Interviewer: What does the starting design, a 92-residue minibinder, look like against its target, a DUF7513 domain-containing protein?

Target: MSRFDKFFAGFSFRESTPDYEPGDVIEVMVTGTEGGDAVARIGDSMLRIEDAPADAVNTRVLVVVETWDEAGHRGTGTYRETVGKSAF

Starting binder: HIKYGYLSKDQIEELMEKLVDKHYELLKNGDEEEFEKLALEAFKEIQYNFLGISPKELKKNDKFSEGSPKFKAFLKSFIDFIIEEVLEKLKQ

Backbone model:
Amino acid sequence: MSRFDKFFAGFSFRESTPDYEPGDVIEVMVTGTEGGDAVARIGDSMLRIEDAPADAVNTRVLVVVETWDEAGHRGTGTYRETVGKSAF
Amino acid sequence: HIKYGYLSKDQIEELMEKLVDKHYELLKNGDEEEFEKLALEAFKEIQYNFLGISPKELKKNDKFSEGSPKFKAFLKSFIDFIIEEVLEKLKQ
């Protein structure tokens, strides 16, 4: 039992695996980088974001999905714009 | 239309650790106003962005309405939790 469980008791968490399609526009938090590209974790999956600003980590961005592999838990997308900064 | 990403429970818990660390530093520096501001911002971000709650669903539910008694009670519980975690770090 996590020490955060008492706080999260009132929340409904989304399903583990997202199901996006090419052309979807999604708002995500950039959680890190891999190989110089921004990445966003979404549930149990990873989105690699091309053309994101160098300082994108810890920001929320709009991304156009280019590919999505639900069975492989990964996808790619292209940066559109920065929506805002994360408090975290 | 725009879809929303979300984080798993484990990812949100990892971010909560960082948030506690930020609040610990604010307490040490005596930044009480910033302490409360950061807590409110983080609380809203968890609900709006990390849980993937649509703007439509946000409007329907008192718990997410910033002025409501339910929202205020939930926010107080969140702030109390952060304070408890920060005080525990001080004991170490």

Designer: Its N-terminal loop pairs with a target strand at Val25 and Glu27. Helices 1 and 4 meet the target's Phe4, Phe7 and Phe8, while helices 1 and 2 and the following loop surround the target's Phe88. Every structure and effect here comes from computer modelling of the interface, not from measurement.

Interviewer: What happens with H1L?

Designer: The binder's terminal His1 only grazes the target's Val25. Predicted affinity falls. Leucine finds no lasting partner, and the backbone hydrogen bond from binder Gly5 to target Glu27 disappears, suggesting a loosened loop. His1 stays.

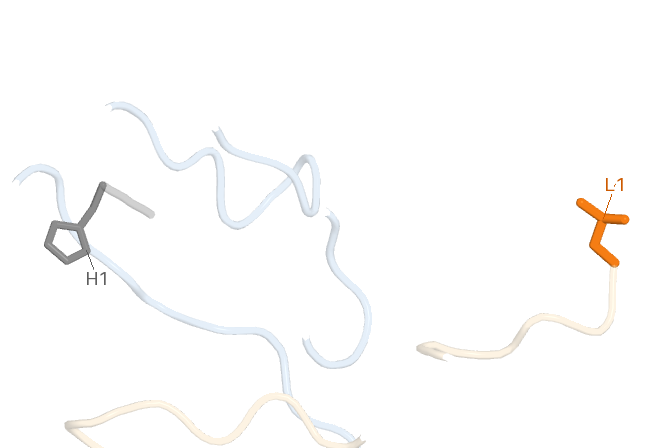
H1L, with the old binder laid onto the new pose, the old side chain gray and the new orange; target residues, otherwise blue, are too distant to draw. Dashes in these pictures mark polar contacts in a single prediction; the text counts only contacts that most of the models share.

Interviewer: And F50V, G52W and F74V together?

Designer: In the loop after helix 2, Phe50 rests against target Met29 and Phe88, and Gly52's backbone bonds to target Arg14. Helix 4's Phe74 touches target Phe11. The combination is predicted to be harmful. Both valines contact target Phe11, and tryptophan engages target Ser12. Uncovering Phe88 may be the cost, but the substitutions cannot be separated.

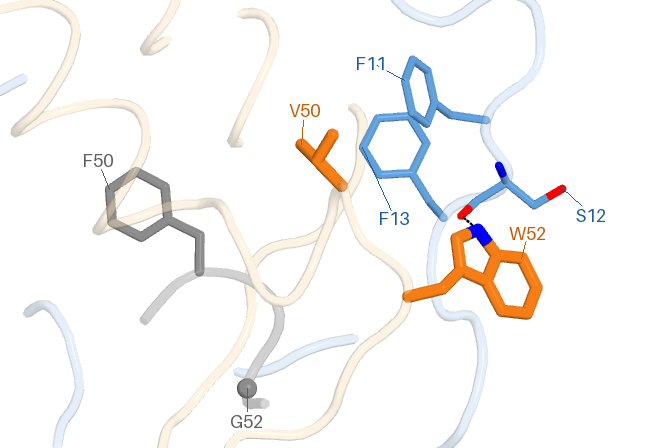
F50V and G52W near target Phe11, Ser12 and Phe13, with the old binder laid onto the new pose.

Interviewer: What about L15F?

Designer: Leu15, in helix 1, also lies against the target's Met29 and Phe88. Predicted affinity decreases. The mutant cannot be placed reliably, so crowding by the larger ring is only a guess.

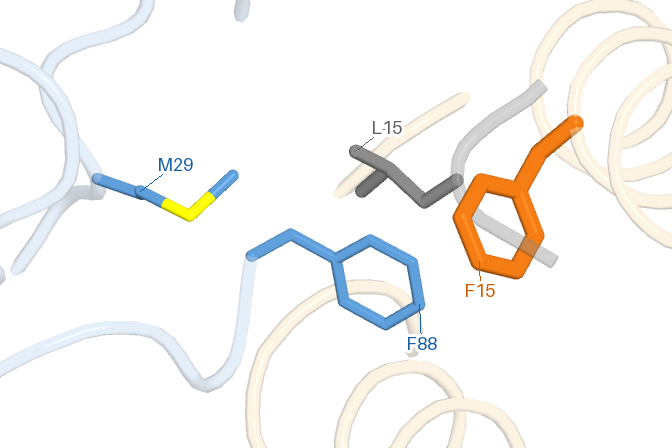
L15F beside target Met29 and Phe88.

Interviewer: How does G5Q fare?

Designer: Gly5, in the N-terminal loop, offers just its backbone bond to target Glu27. Predicted affinity rises. Glutamine keeps that bond, leans on target Val28 and hydrogen-bonds to the backbones of target Met29 and Arg41. Its long polar side chain probably ties the loop to both strands. This mutant becomes the running best.

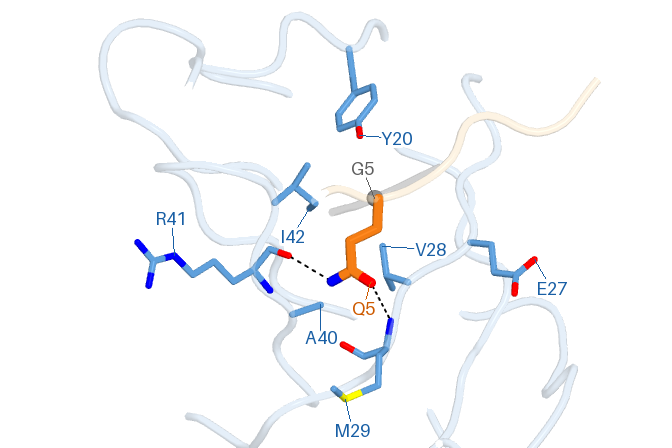
G5Q among target Glu27, Val28, Met29 and Arg41.

Interviewer: What does K9M do on that background?

Designer: Helix 1's Lys9 forms a salt bridge with target Asp5, touches target Phe13 and bonds through its backbone to target Glu15. Predicted affinity falls sharply. Methionine turns to the target's Phe4 and Phe8 instead, and that hydrophobic contact apparently cannot replace the charged anchor.

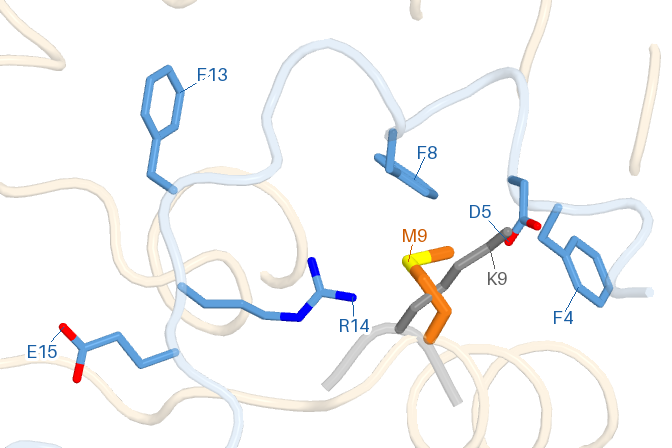
K9M with target Phe4, Asp5, Phe8, Phe13 and Glu15.

Interviewer: And E45I?

Designer: Glu45, in helix 2, pairs with target Arg60, hydrogen-bonds to target Ser86 and the Ala87 backbone, and touches target Phe88. The substitution is predicted to be strongly deleterious. No dependable arrangement emerges, but isoleucine's side chain can make none of those polar bonds, which is a plausible cause.

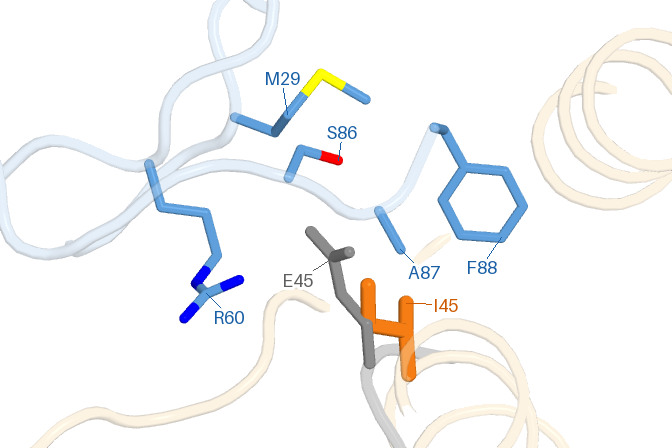
E45I laid onto the earlier design's pose, near target Arg60, Ser86, Ala87 and Phe88.

Interviewer: What of Y6D with K22L and F78L?

Designer: The loop's Tyr6 nestles among target Arg14, Pro18, Ile42 and Gly43. Helix 1's Lys22 bonds to the target backbone at Ala87 and Phe88, and helix 4's Phe78 meets target Phe7. Predicted affinity decreases greatly. The complex is too uncertain to read. Losing two rings and a hydrogen-bond donor could explain it, with no single substitution identifiable as the cause.

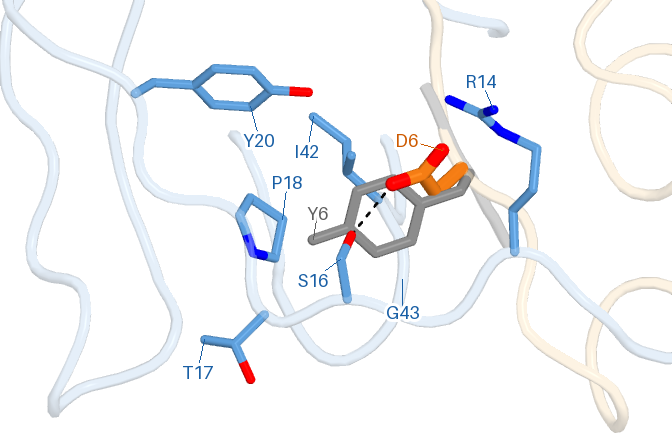
Y6D amid target Arg14, Ser16, Pro18, Ile42 and Gly43.

Interviewer: How about S8M?

Designer: Ser8, just before helix 1, brushes the target's Arg14 and Glu15. This one is predicted to be harmful. Methionine reaches target Gly43 and Asp44, while binder Lys9 loses its bond to target Glu15 and binder Glu13 leaves target Phe8. The long side chain may nudge the start of the helix.

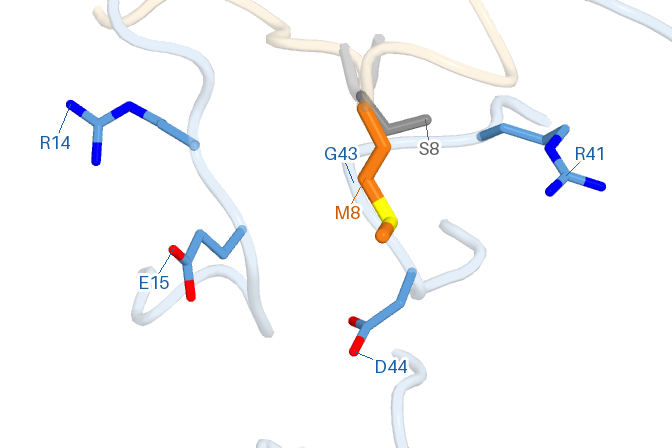
S8M near target Arg14, Glu15, Gly43 and Asp44.

Interviewer: What follows from K3M?

Designer: The loop's Lys3 lies against target Tyr20, makes a salt bridge with target Asp24, and pairs its backbone with target Val25 and Glu27. Predicted affinity falls steeply. Methionine holds nothing consistently, the binder shifts, and its Ile2 and Gln5 lose strand contacts. The charge probably helps keep the strand pairing aligned.

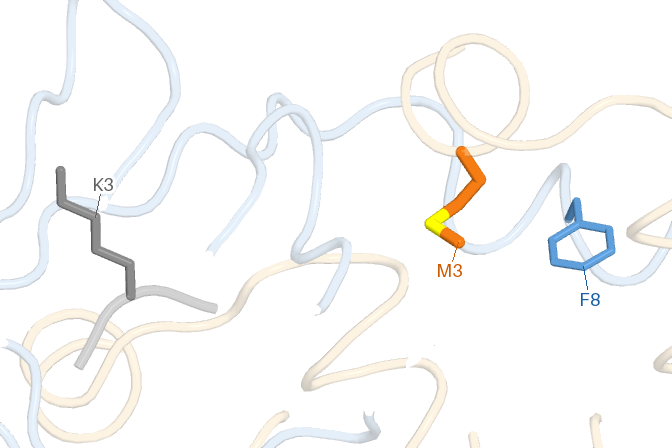
K3M with target Phe8, the old binder laid onto the new pose.

Interviewer: And S8T?

Designer: Again the starting point is Ser8's faint contact with target Arg14 and Glu15. Predicted affinity increases. Threonine settles against target Glu15 and Gly43, and binder Lys18 gains a bond to the target's Phe88 backbone. The Lys9 backbone bond is lost here too, so that loss alone cannot explain S8M. A compact, branched side chain seems to fit better. S8T joins G5Q in the running best.

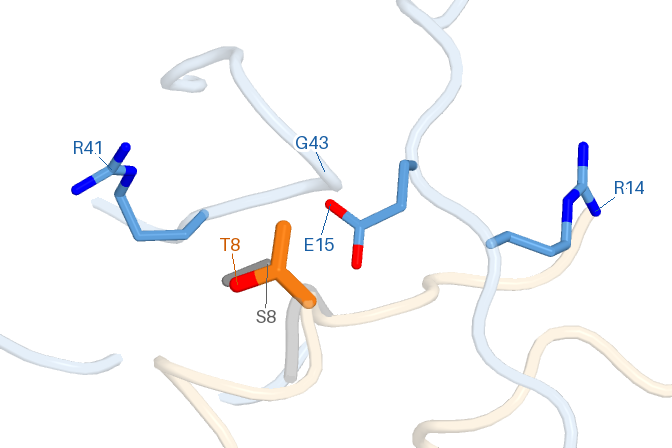
S8T beside target Arg14, Glu15, Arg41 and Gly43.

Interviewer: What about I12M, E41R and F74R?

Designer: Helix 1's Ile12 touches target Phe8 and Phe13. Helix 2's Glu41 hardly reaches target Ala87, and helix 4's Phe74 now only skims target Phe7. The trio is predicted to be beneficial. Methionine keeps both rings and adds target Phe88. The binder's new Arg41 touches target Ala87 and bonds to the target's Lys85 backbone, while its Arg74 stays marginal. Longer reach at 12 and 41 may help, though neither is tested alone. All three enter the running best.

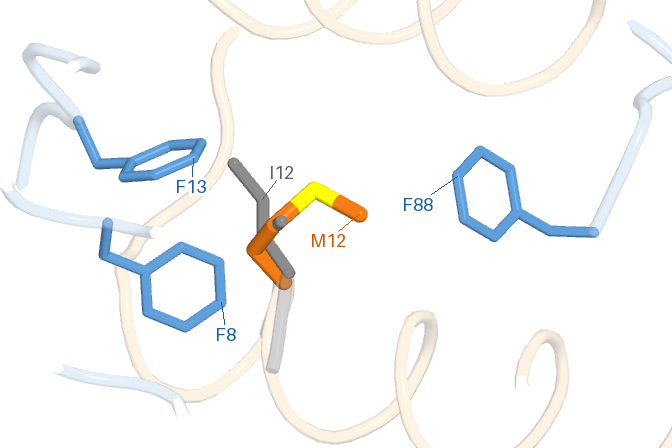
I12M among target Phe8, Phe13 and Phe88.

Interviewer: How does N49F compare?

Designer: Asn49, ending helix 2, hydrogen-bonds to target Glu27 and lies against target Arg60. Predicted affinity decreases. The ring touches both but cannot donate that bond, and binder Leu7 loses its backbone pairing with target Arg14. This charged patch seems to prefer a polar partner.

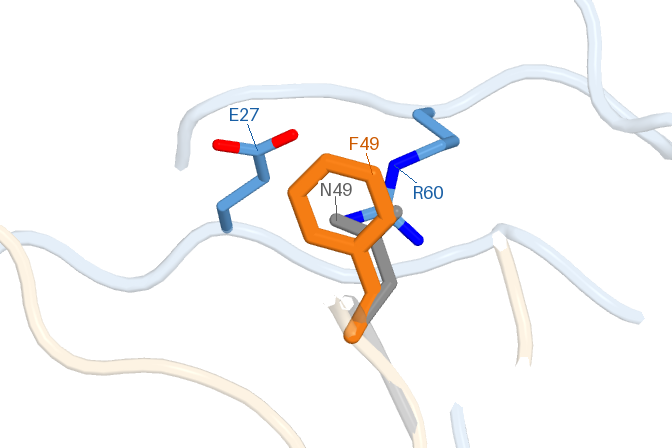
N49F with target Glu27 and Arg60.

Interviewer: And L7P, F81L and E85F together?

Designer: The loop's Leu7 makes that backbone pairing with target Arg14. In helix 4, Phe81 meets target Phe4 and Phe7, and Glu85 forms a salt bridge with target Arg3. The set is predicted to be very harmful. The binder shifts, with Pro7 disengaged, Leu81 on target Lys6 and Phe7, and Phe85 on target Phe4. Proline's missing backbone NH and the lost charge pair are both plausible causes.

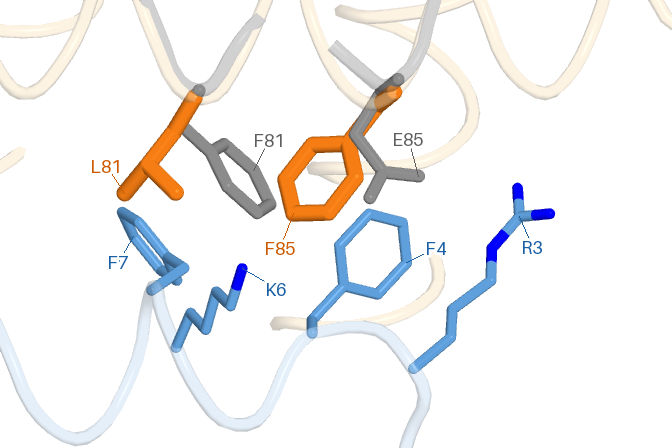
F81L and E85F near target Arg3, Phe4, Lys6 and Phe7, with the old binder laid onto the new pose.

Interviewer: What does N49W give?

Designer: The running best still has Asn49 bonded to target Glu27 and touching target Arg60. Predicted affinity falls a long way. Tryptophan keeps only the Arg60 contact, and binder Glu45 no longer rests against that arginine. Both aromatic substitutions sacrifice the hydrogen bond, and the bulkier one probably disturbs its neighbors more.

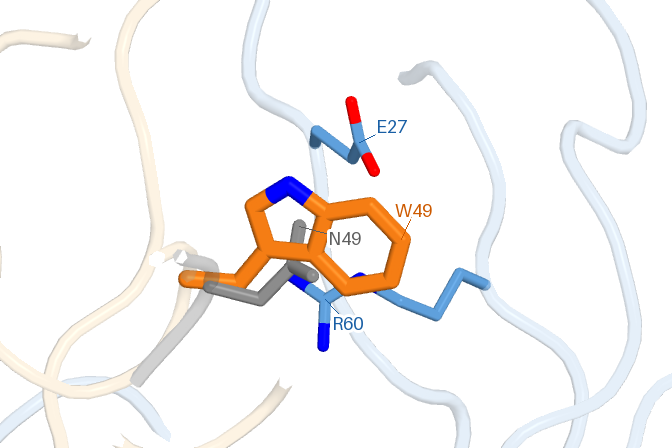
N49W with target Glu27 and Arg60.

Interviewer: What about E14K?

Designer: Glu14, in helix 1, forms a salt bridge with the target's Arg41. Reversing the charge is predicted to be neutral. Lysine has no stable partner, but binder Lys18 gains bonds to target Asn58 and Phe88. Those may compensate, or the bridge may contribute little. The running best keeps Glu14.

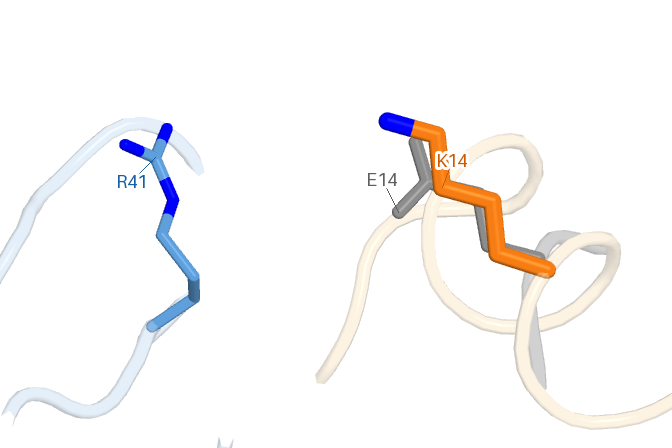
E14K beside target Arg41.

Interviewer: And Q5G with L7Q and I46S?

Designer: Binder Gln5 engages target Glu27, Val28, Met29 and Arg41, and binder Leu7 pairs with target Arg14. Helix 2's Ile46 sits among target Phe11, Phe13 and Phe88. Predicted affinity decreases sharply. Glycine retains only the Glu27 backbone bond, Gln7 bonds to the target's Arg41 backbone instead, and serine scarcely reaches Phe88. Undoing G5Q likely contributes, given its earlier effect alone, and a gap in the aromatic cluster may add to the loss.

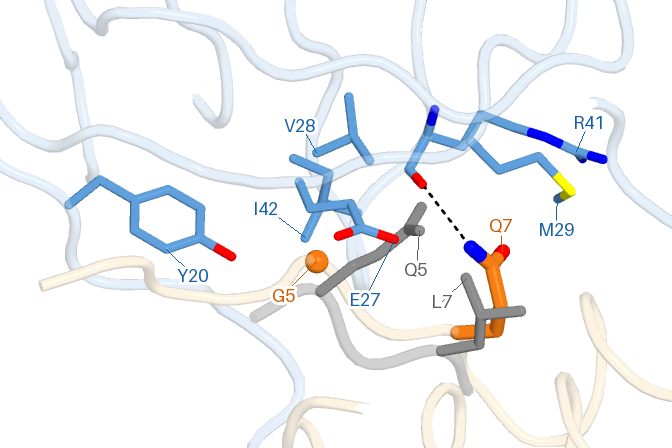
Q5G and L7Q with target Glu27, Val28, Met29 and Arg41.

Interviewer: Which design comes out best overall?

Designer: The one carrying G5Q, S8T, I12M, E41R and F74R. Its predicted affinity is far above the start's, and its interface is modelled with confidence.

Final binder: HIKYQYLTKDQMEELMEKLVDKHYELLKNGDEEEFEKLALRAFKEIQYNFLGISPKELKKNDKFSEGSPKFKARLKSFIDFIIEEVLEKLKQ

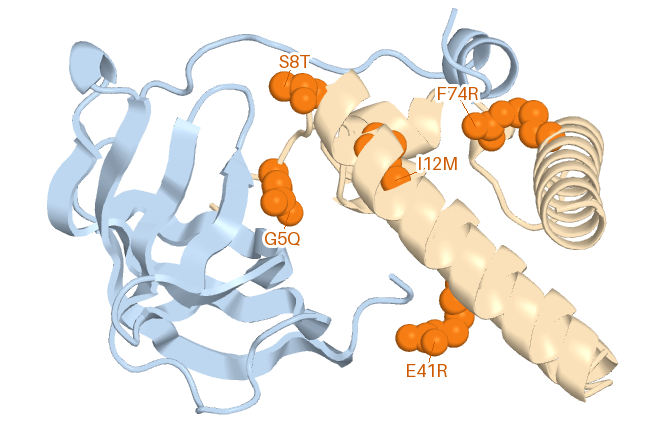
The whole final complex, with the target pale blue, the binder pale orange and side chains that differ from the start as orange spheres.

Interviewer: So what does this target want from a binder?

Designer: The predictions favor an N-terminal loop fastened to the target's strands: lysine at 3 for target Asp24, glutamine at 5 for backbone hydrogen bonds, and compact threonine at 8. They also favor keeping the binder's Lys9 opposite target Asp5, its Glu45 opposite target Arg60, and small, polar Asn49 opposite target Glu27. The salt bridge from binder Glu14 appears dispensable.

The target's phenylalanines are best covered, in these models, by hydrophobic side chains such as the binder's Met12, Leu15, Ile46, Phe50, Phe78 and Phe81. Apart from Leu15, that evidence comes from combined substitutions, as does the support for binder Tyr6, Leu7, Arg41 and Glu85.

The predictions argue against trading the charges at binder positions 3, 9 and 45 for hydrophobic groups, placing aromatic rings at 15 or 49, or using leucine at 1 or methionine at 8.